Researcher: The target is a Knr4/Smi1-like domain-containing protein from Streptosporangiaceae: MGLDLPPSYRQFLLFADGWGAEDDEACIRSVATVGWLRDLEPRLAEAFRPDGETPRSVPDDLYFVYGKEQDCIDLREEYVPDTLLVGHWNDGVTLLNPHVKTPEGEWEAWFLAPWLPGANRYVSFWELMKNDF

The starting design is a 67-residue minibinder: SKMKELKRIAEKMLEYLKEQYPEDEEKAKRHMEKFKKIKIRLFPDLSEEEVKKEIKKLEEKLEKFFN

Here is the predicted structure of the unmutated complex.
């Protein structure tokens, strides 16, 4: 059981293995350049680490709110280092979160940025692409 | 420079808060507090005092927007 990438991201990679260069303002990484946030952007992962010695996870009823009523401050910081970095826009990063999956195998998608106190969260890569691209 | 980058990111944060919470000053201030901590961690080459000073300028701009 290797990497079972989300179907929507896999479909995107079949259509276009990457979009833009890594030094462009915006990019979606190719399969050759994807990796974990803790490895590719360790300072960003460290900045969002949980506070204190006994961090508290965001409750389900705050976390699993998608769309207009979502508050990006309701980020489960314990998930951050083990998210797949698949792109960026400006200083922000596009991440896929394997900790939250649908029965269809989609991973939750994030846009995490230094000008946000957390991340904008989407039910899938496809939903993120429709809303941010 | 790191200070230029901090100022640029701080302006983006101000734009975000004005756009997202134009009528909810309390929520905007809660987000600002979380942002302050994250920025101290992101800019280790700047002193905590320098970062807090820039964030205070941003807080003043936000308060003016609500008043």
């Amino acid at each position: 059981m290797g990497l079972d990438l989300p179907p929507s991201y896999r479909q995107f990679l079949l259509f276009a293995d990457g979009w833009g260069a890594e030094d462009d303002e915006a990019c979606i990484r190719s399969v050759a350049t994807v990796g974990w946030l803790r490895d590719l952007e360790p300072r960003l992962a460290e900045a969002f680490r949980p506070d204190g010695e006994t961090p508290r996870s965001v409750p389900d009823d705050l976390y699993f709110v998608y769309g207009k009523e979502q508050d990006c401050i309701d980020l489960r910081e314990e998930y951050v280092p083990d998210t797949l970095l698949v792109g960026h826009w400006n200083d922000g990063v596009t991440l896929l979160n394997p900790h939250v999956k649908t029965p269809e195998g989609e991973w939750e998608a994030w846009f995490l940025a230094p000008w946000l106190p957390g991340a904008n969260r989407y039910v899938s890569f496809w939903e993120l692409m429709k809303n941010d691209f | 420079s790191k200070m230029k980058e901090l100022k640029r990111i701080a302006e983006k944060m101000l734009e975000y808060l004005k756009e997202q919470y134009p009528e909810d000053e309390e929520k905007a201030k809660r987000h600002m507090e979380k942002f302050k901590k994250i920025k101290i961690r992101l800019f280790p080459d700047l002193s905590e005092e320098e970062v807090k000073k820039e964030i205070k300028k941003l807080e003043e701009k936000l308060e003016k927007f609500f008043n």

Where do they meet?

Modeller: The binder's first two helices lie against a hydrophobic target loop made of Pro114, Trp115, Leu116 and Pro117. Around it, the target offers nonpolar Phe48 and Ile73, acidic Asp51, Asp71, Glu77 and Asp91, and basic Arg43 and Arg49. All structures and effects on binding here come from a model's assessment of predicted interfaces, not from measurement.

Researcher: What does binder Glu59 to Arg do?

Modeller: Glu59 sits in helix 3 and has no stable contact with the target. The mutant comes out ahead in the prediction and becomes the current lead. Arg59 makes no lasting contact either, so the interface doesn't explain the gain. A more positive binder may suit this fairly acidic site.

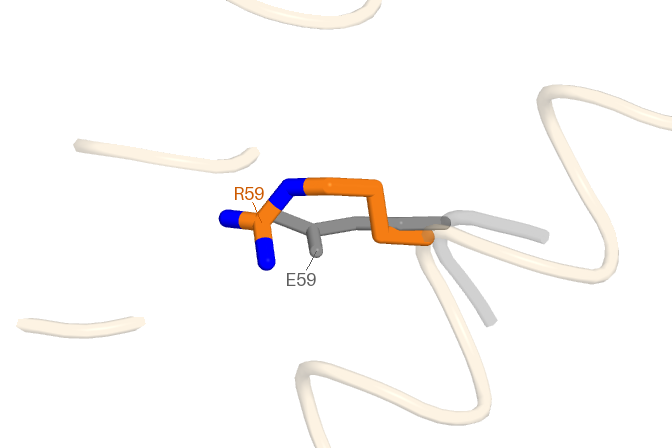
Binder Glu59 to Arg, with the old side chain gray and the new one orange; target residues, blue in close-ups, are too distant to appear here. Only one of the repeated predictions is pictured each time, with dashes for its possible hydrogen bonds; only those that persist from model to model count as bonds in the text.

Researcher: And binder Glu5 to Ile?

Modeller: In the current lead, this helix 1 glutamate forms a salt bridge with target Arg43. Predicted affinity is far lower, so Glu5 stays. Isoleucine finds no consistent partner, and the lost charge pair probably outweighs the contacts gained by binder Met13 and Lys34.

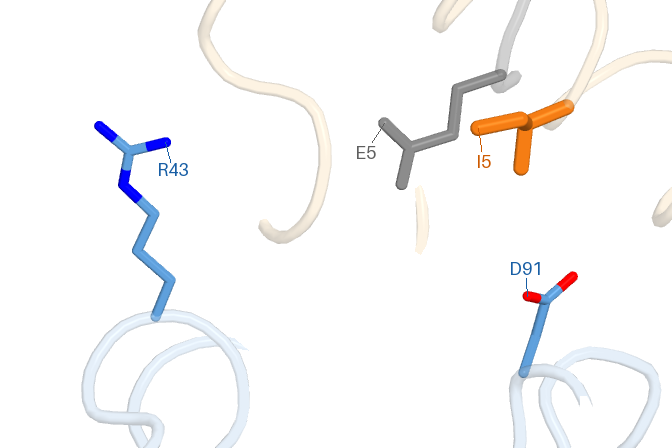
Binder Glu5 to Ile, with target Arg43 and Asp91.

Researcher: What about binder Phe66 to Asn?

Modeller: Phe66, in helix 3, doesn't reliably touch the target. Computed binding goes up, and the mutation joins Arg59 in the current lead. Asn66 also stays off the interface. Elsewhere, binder Tyr16 gains contact with target Pro117, while binder Lys34 loses a hydrogen bond to that proline's backbone. Any benefit seems indirect.

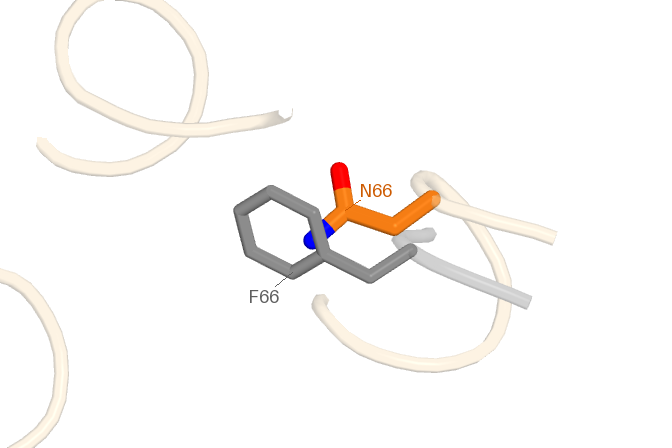
Binder Phe66 to Asn, with no target residue near enough to show.

Researcher: How does binder Lys34 to Leu fare?

Modeller: Lys34, in helix 2, rests against target Ile73 and Pro117 and forms a salt bridge with Glu77. The predicted effect is strongly negative, and lysine is retained. The mutant cannot be placed on the target with confidence. Leucine is hydrophobic like lysine's stem, but presumably the charged tip is needed too.

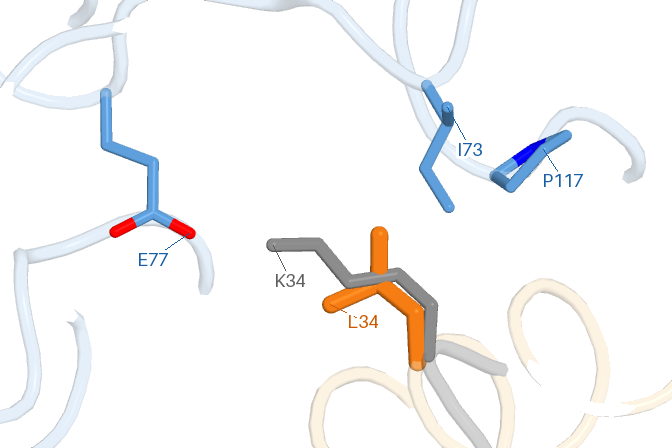
Binder Lys34 to Leu, with target Ile73, Glu77 and Pro117.

Researcher: What happens with binder Ile38 to Lys?

Modeller: Ile38 extends from helix 2 to target Phe48 and Pro117. This mutant falls far behind in the prediction and is dropped. Lys38 holds no stable contact and the binder shifts, separating its Glu5 from target Arg43 and its Lys39 from target Pro114. The likely problem is putting a charge against a nonpolar patch.

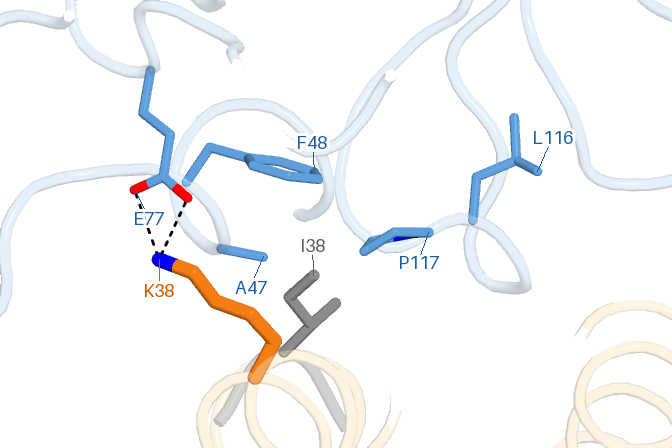
Binder Ile38 to Lys, with target residues including Phe48, Leu116 and Pro117.

Researcher: And binder Arg41 to Glu?

Modeller: This helix 2 arginine touches target Ala47, hydrogen-bonds to the backbone of Arg49 and pairs with Asp51. Computed binding goes down sharply, so Arg41 remains. No reliable bound arrangement emerges. Glutamate cannot donate that hydrogen bond and would probably repel Asp51.

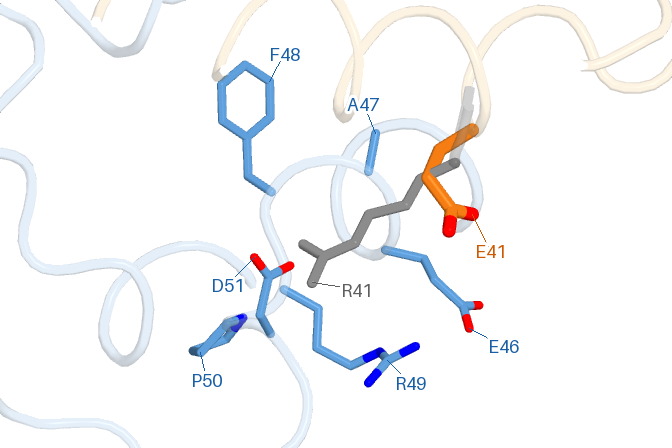
Binder Arg41 to Glu, with the target stretch from Glu46 to Asp51.

Researcher: What does binder Tyr16 to Met change?

Modeller: Tyr16, in helix 1, lies against target Cys72, Leu116 and Pro117. Predicted affinity is much lower than for the current lead, which keeps tyrosine. Methionine only grazes target Trp115, Leu116 and Pro117, suggesting that a broad, rigid ring covers this surface better than a flexible chain.

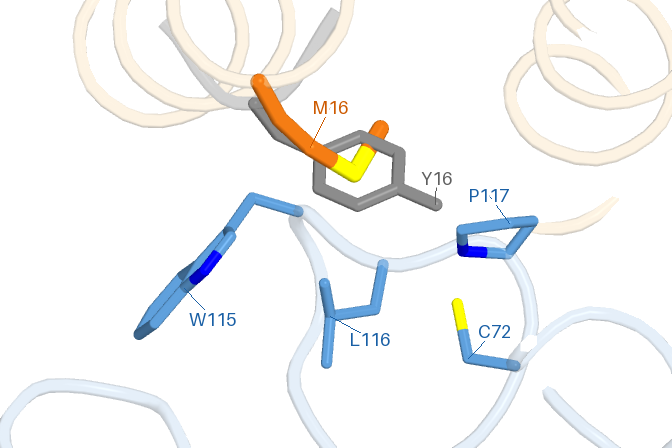
Binder Tyr16 to Met, with target Cys72, Trp115, Leu116 and Pro117.

Researcher: What about binder Lys34 to Asn?

Modeller: This replaces the lysine that spans target Ile73 and Pro117 and pairs with Glu77. The mutant comes out far behind in the prediction and is set aside. Its placement is too uncertain to read contacts from. Leucine and asparagine both lack lysine's reach and positive charge, so one or both of those properties probably matter.

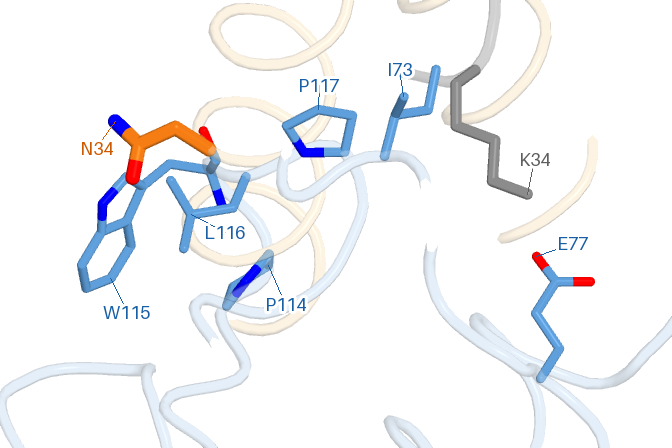
Binder Lys34 to Asn, overlaid on the earlier design's pose, with target residues including Ile73, Glu77 and Pro117.

Researcher: How about binder Lys39 to Tyr?

Modeller: Lys39, in helix 2, leans on target Pro114 and hydrogen-bonds to its backbone. Computed binding is about the same, and the current lead stands. Tyrosine merely brushes Pro114, which suggests the lysine's hydrogen bond brings little net benefit.

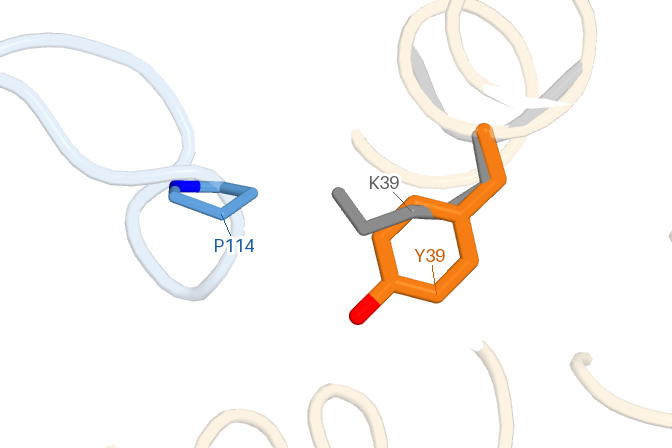
Binder Lys39 to Tyr, with target Pro114.

Researcher: And binder Ile9 to Ser?

Modeller: Ile9, in helix 1, sits against target Pro114 and Trp115. The predicted effect is large and negative, so isoleucine stays. Serine hardly reaches either ring, and the binder moves, losing the bridge from its Arg8 to target Asp91 and the contact of its Met13 with Trp115. Hydrophobic bulk here seems to hold the helix in place.

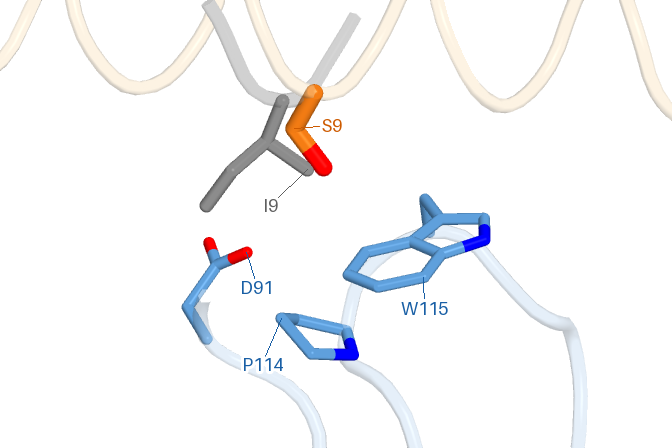
Binder Ile9 to Ser, with target Asp91, Pro114 and Trp115.

Researcher: What happens with binder Lys39 to Met?

Modeller: The starting point is again lysine, touching target Pro114 and bonding to its backbone. Predicted affinity is higher, and Met39 enters the current lead. Methionine itself only skims Pro114. Binder Ile9 gains contact with target Asp91, binder Tyr16 with Trp115, and binder His31 with the Leu116 backbone, while some packing on target Leu116 and Pro117 is lost. Tyrosine also removes the charge, without a gain, so a subtle resettling of the interface is a likelier cause than charge alone.

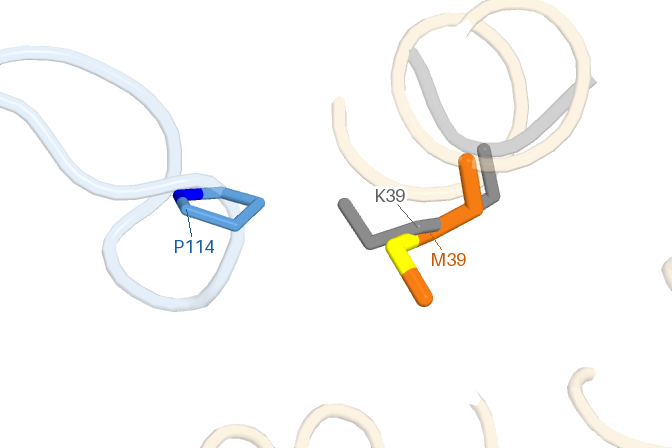
Binder Lys39 to Met, with target Pro114.

Researcher: What does binder Met13 to Val do?

Modeller: Met13, in helix 1, contacts target Trp115 and Pro117. The mutant comes out roughly level in the prediction and isn't adopted. Valine keeps Trp115 but not Pro117, which binder Tyr16 now touches. Such exchanges among neighbouring contacts may balance out.

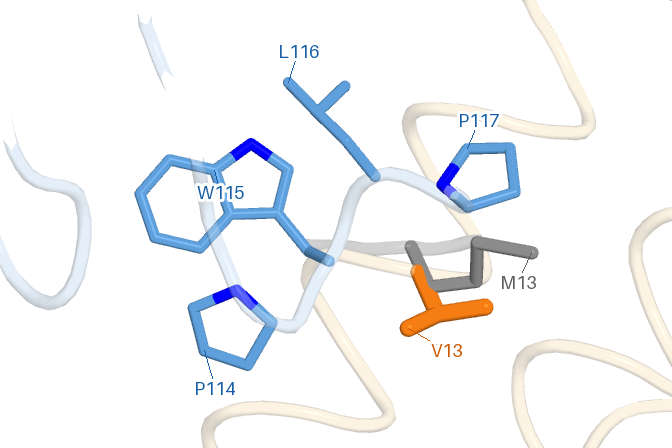
Binder Met13 to Val, with the target loop from Pro114 to Pro117.

Researcher: And binder Arg8 to Tyr?

Modeller: Arg8, in helix 1, forms a salt bridge with target Asp91. Predicted affinity hardly changes, and the current lead keeps arginine. Tyrosine hydrogen-bonds to target Asn90 instead, and binder Glu5 no longer sits close to the like-charged Asp91. Together these may compensate for the lost bridge.

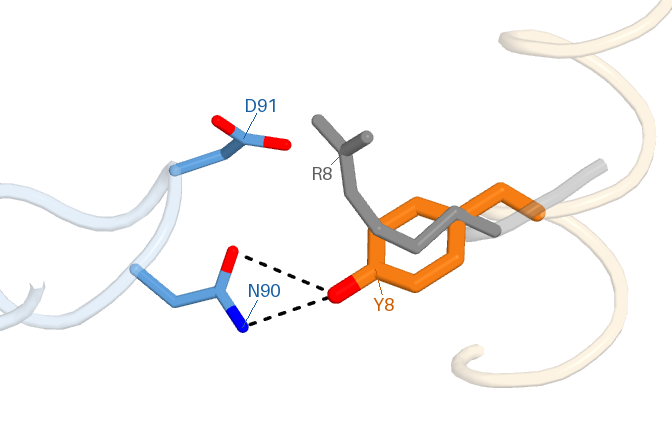
Binder Arg8 to Tyr, with target Asn90 and Asp91.

Researcher: How does binder Lys2 to Ala fare?

Modeller: Lys2, early in helix 1, lies near target Arg43, another positive charge. The predicted effect is neutral, so the mutation isn't carried forward. Alanine has no regular contact with the target. Any repulsion it relieves is probably weak, since a flexible lysine can turn toward water.

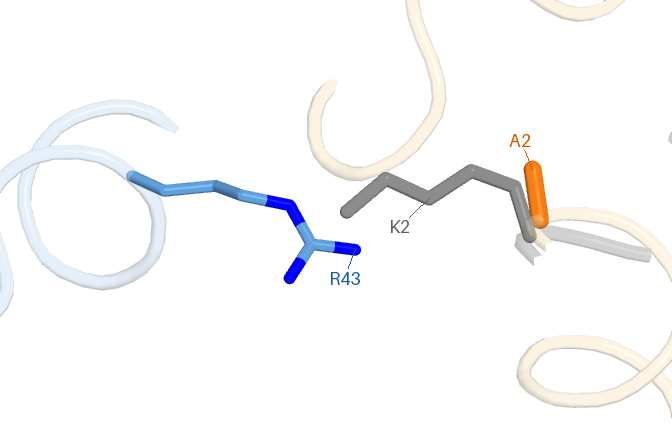
Binder Lys2 to Ala, with target Arg43.

Researcher: What about binder Met13 to Ala?

Modeller: This shortens the methionine lying on target Trp115 and Pro117 to a methyl group. Computed binding holds about steady, and Met13 stays. Alanine still touches Trp115, though binder His31 loses its hydrogen bond to the target's Leu116 backbone. With valine also tolerated, a long side chain appears unnecessary here.

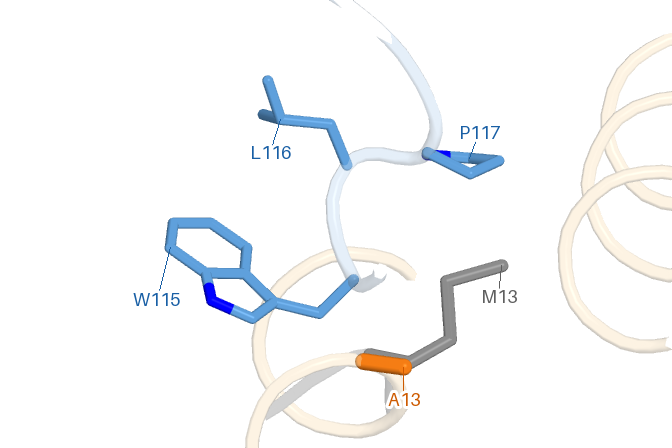
Binder Met13 to Ala, with target Trp115, Leu116 and Pro117.

Researcher: And binder Lys37 to Gln?

Modeller: Lys37, in helix 2, lies against target Asp51 and forms a salt bridge with it. Predicted affinity is essentially unchanged, leaving the current lead in place. Glutamine hydrogen-bonds to the same aspartate, so a neutral donor seems sufficient, perhaps because binder Arg41 already supplies a positive partner.

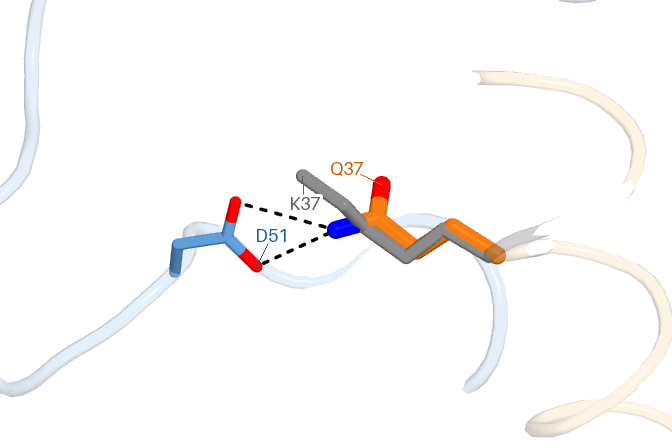
Binder Lys37 to Gln, with target Asp51.

Researcher: Which design is best overall?

Modeller: It carries Glu59 to Arg, Phe66 to Asn and Lys39 to Met: SKMKELKRIAEKMLEYLKEQYPEDEEKAKRHMEKFKKIMIRLFPDLSEEEVKKEIKKLREKLEKFNN

It comes out far ahead of the starting design in the prediction, and its interface is modelled with confidence.

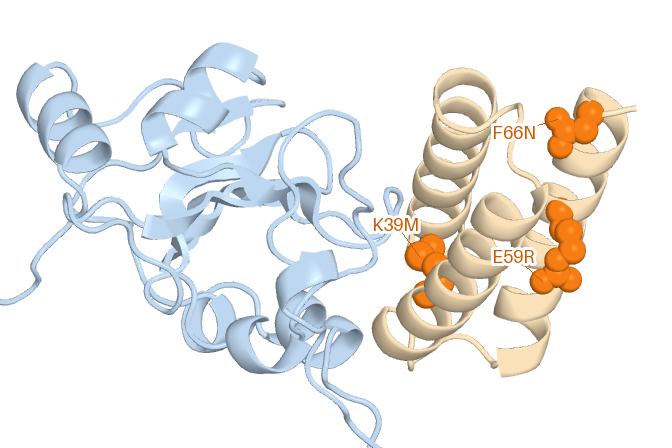
The whole final complex, with the target pale blue, the binder pale orange and the side chains that differ from the start as orange spheres.

Researcher: So what does this target want from a binder?

Modeller: The predictions favor hydrophobic cover for the target's Pro114 to Pro117 loop and nearby Phe48. On the binder, that means nonpolar bulk at Ile9 and Ile38 and an aromatic ring at Tyr16. Around this patch they favor complementary charges: binder Glu5 for target Arg43, binder Lys34 for target Glu77, and binder Arg41 for target Asp51. Binder Lys12, Arg30, His31, Phe35 and Leu42 also make contacts, but no mutant tests them.

Binder positions 2, 8, 13 and 37 tolerate the replacements tried, so not every modelled salt bridge is essential. The predictions also prefer Met39, Arg59 and Asn66, though direct contacts explain little of that. They disfavor a small polar residue at binder position 9, a positive charge at 38, trading the ring at 16 for a flexible chain, removing the charged side chain at 5 or 34, and reversing the charge at 41.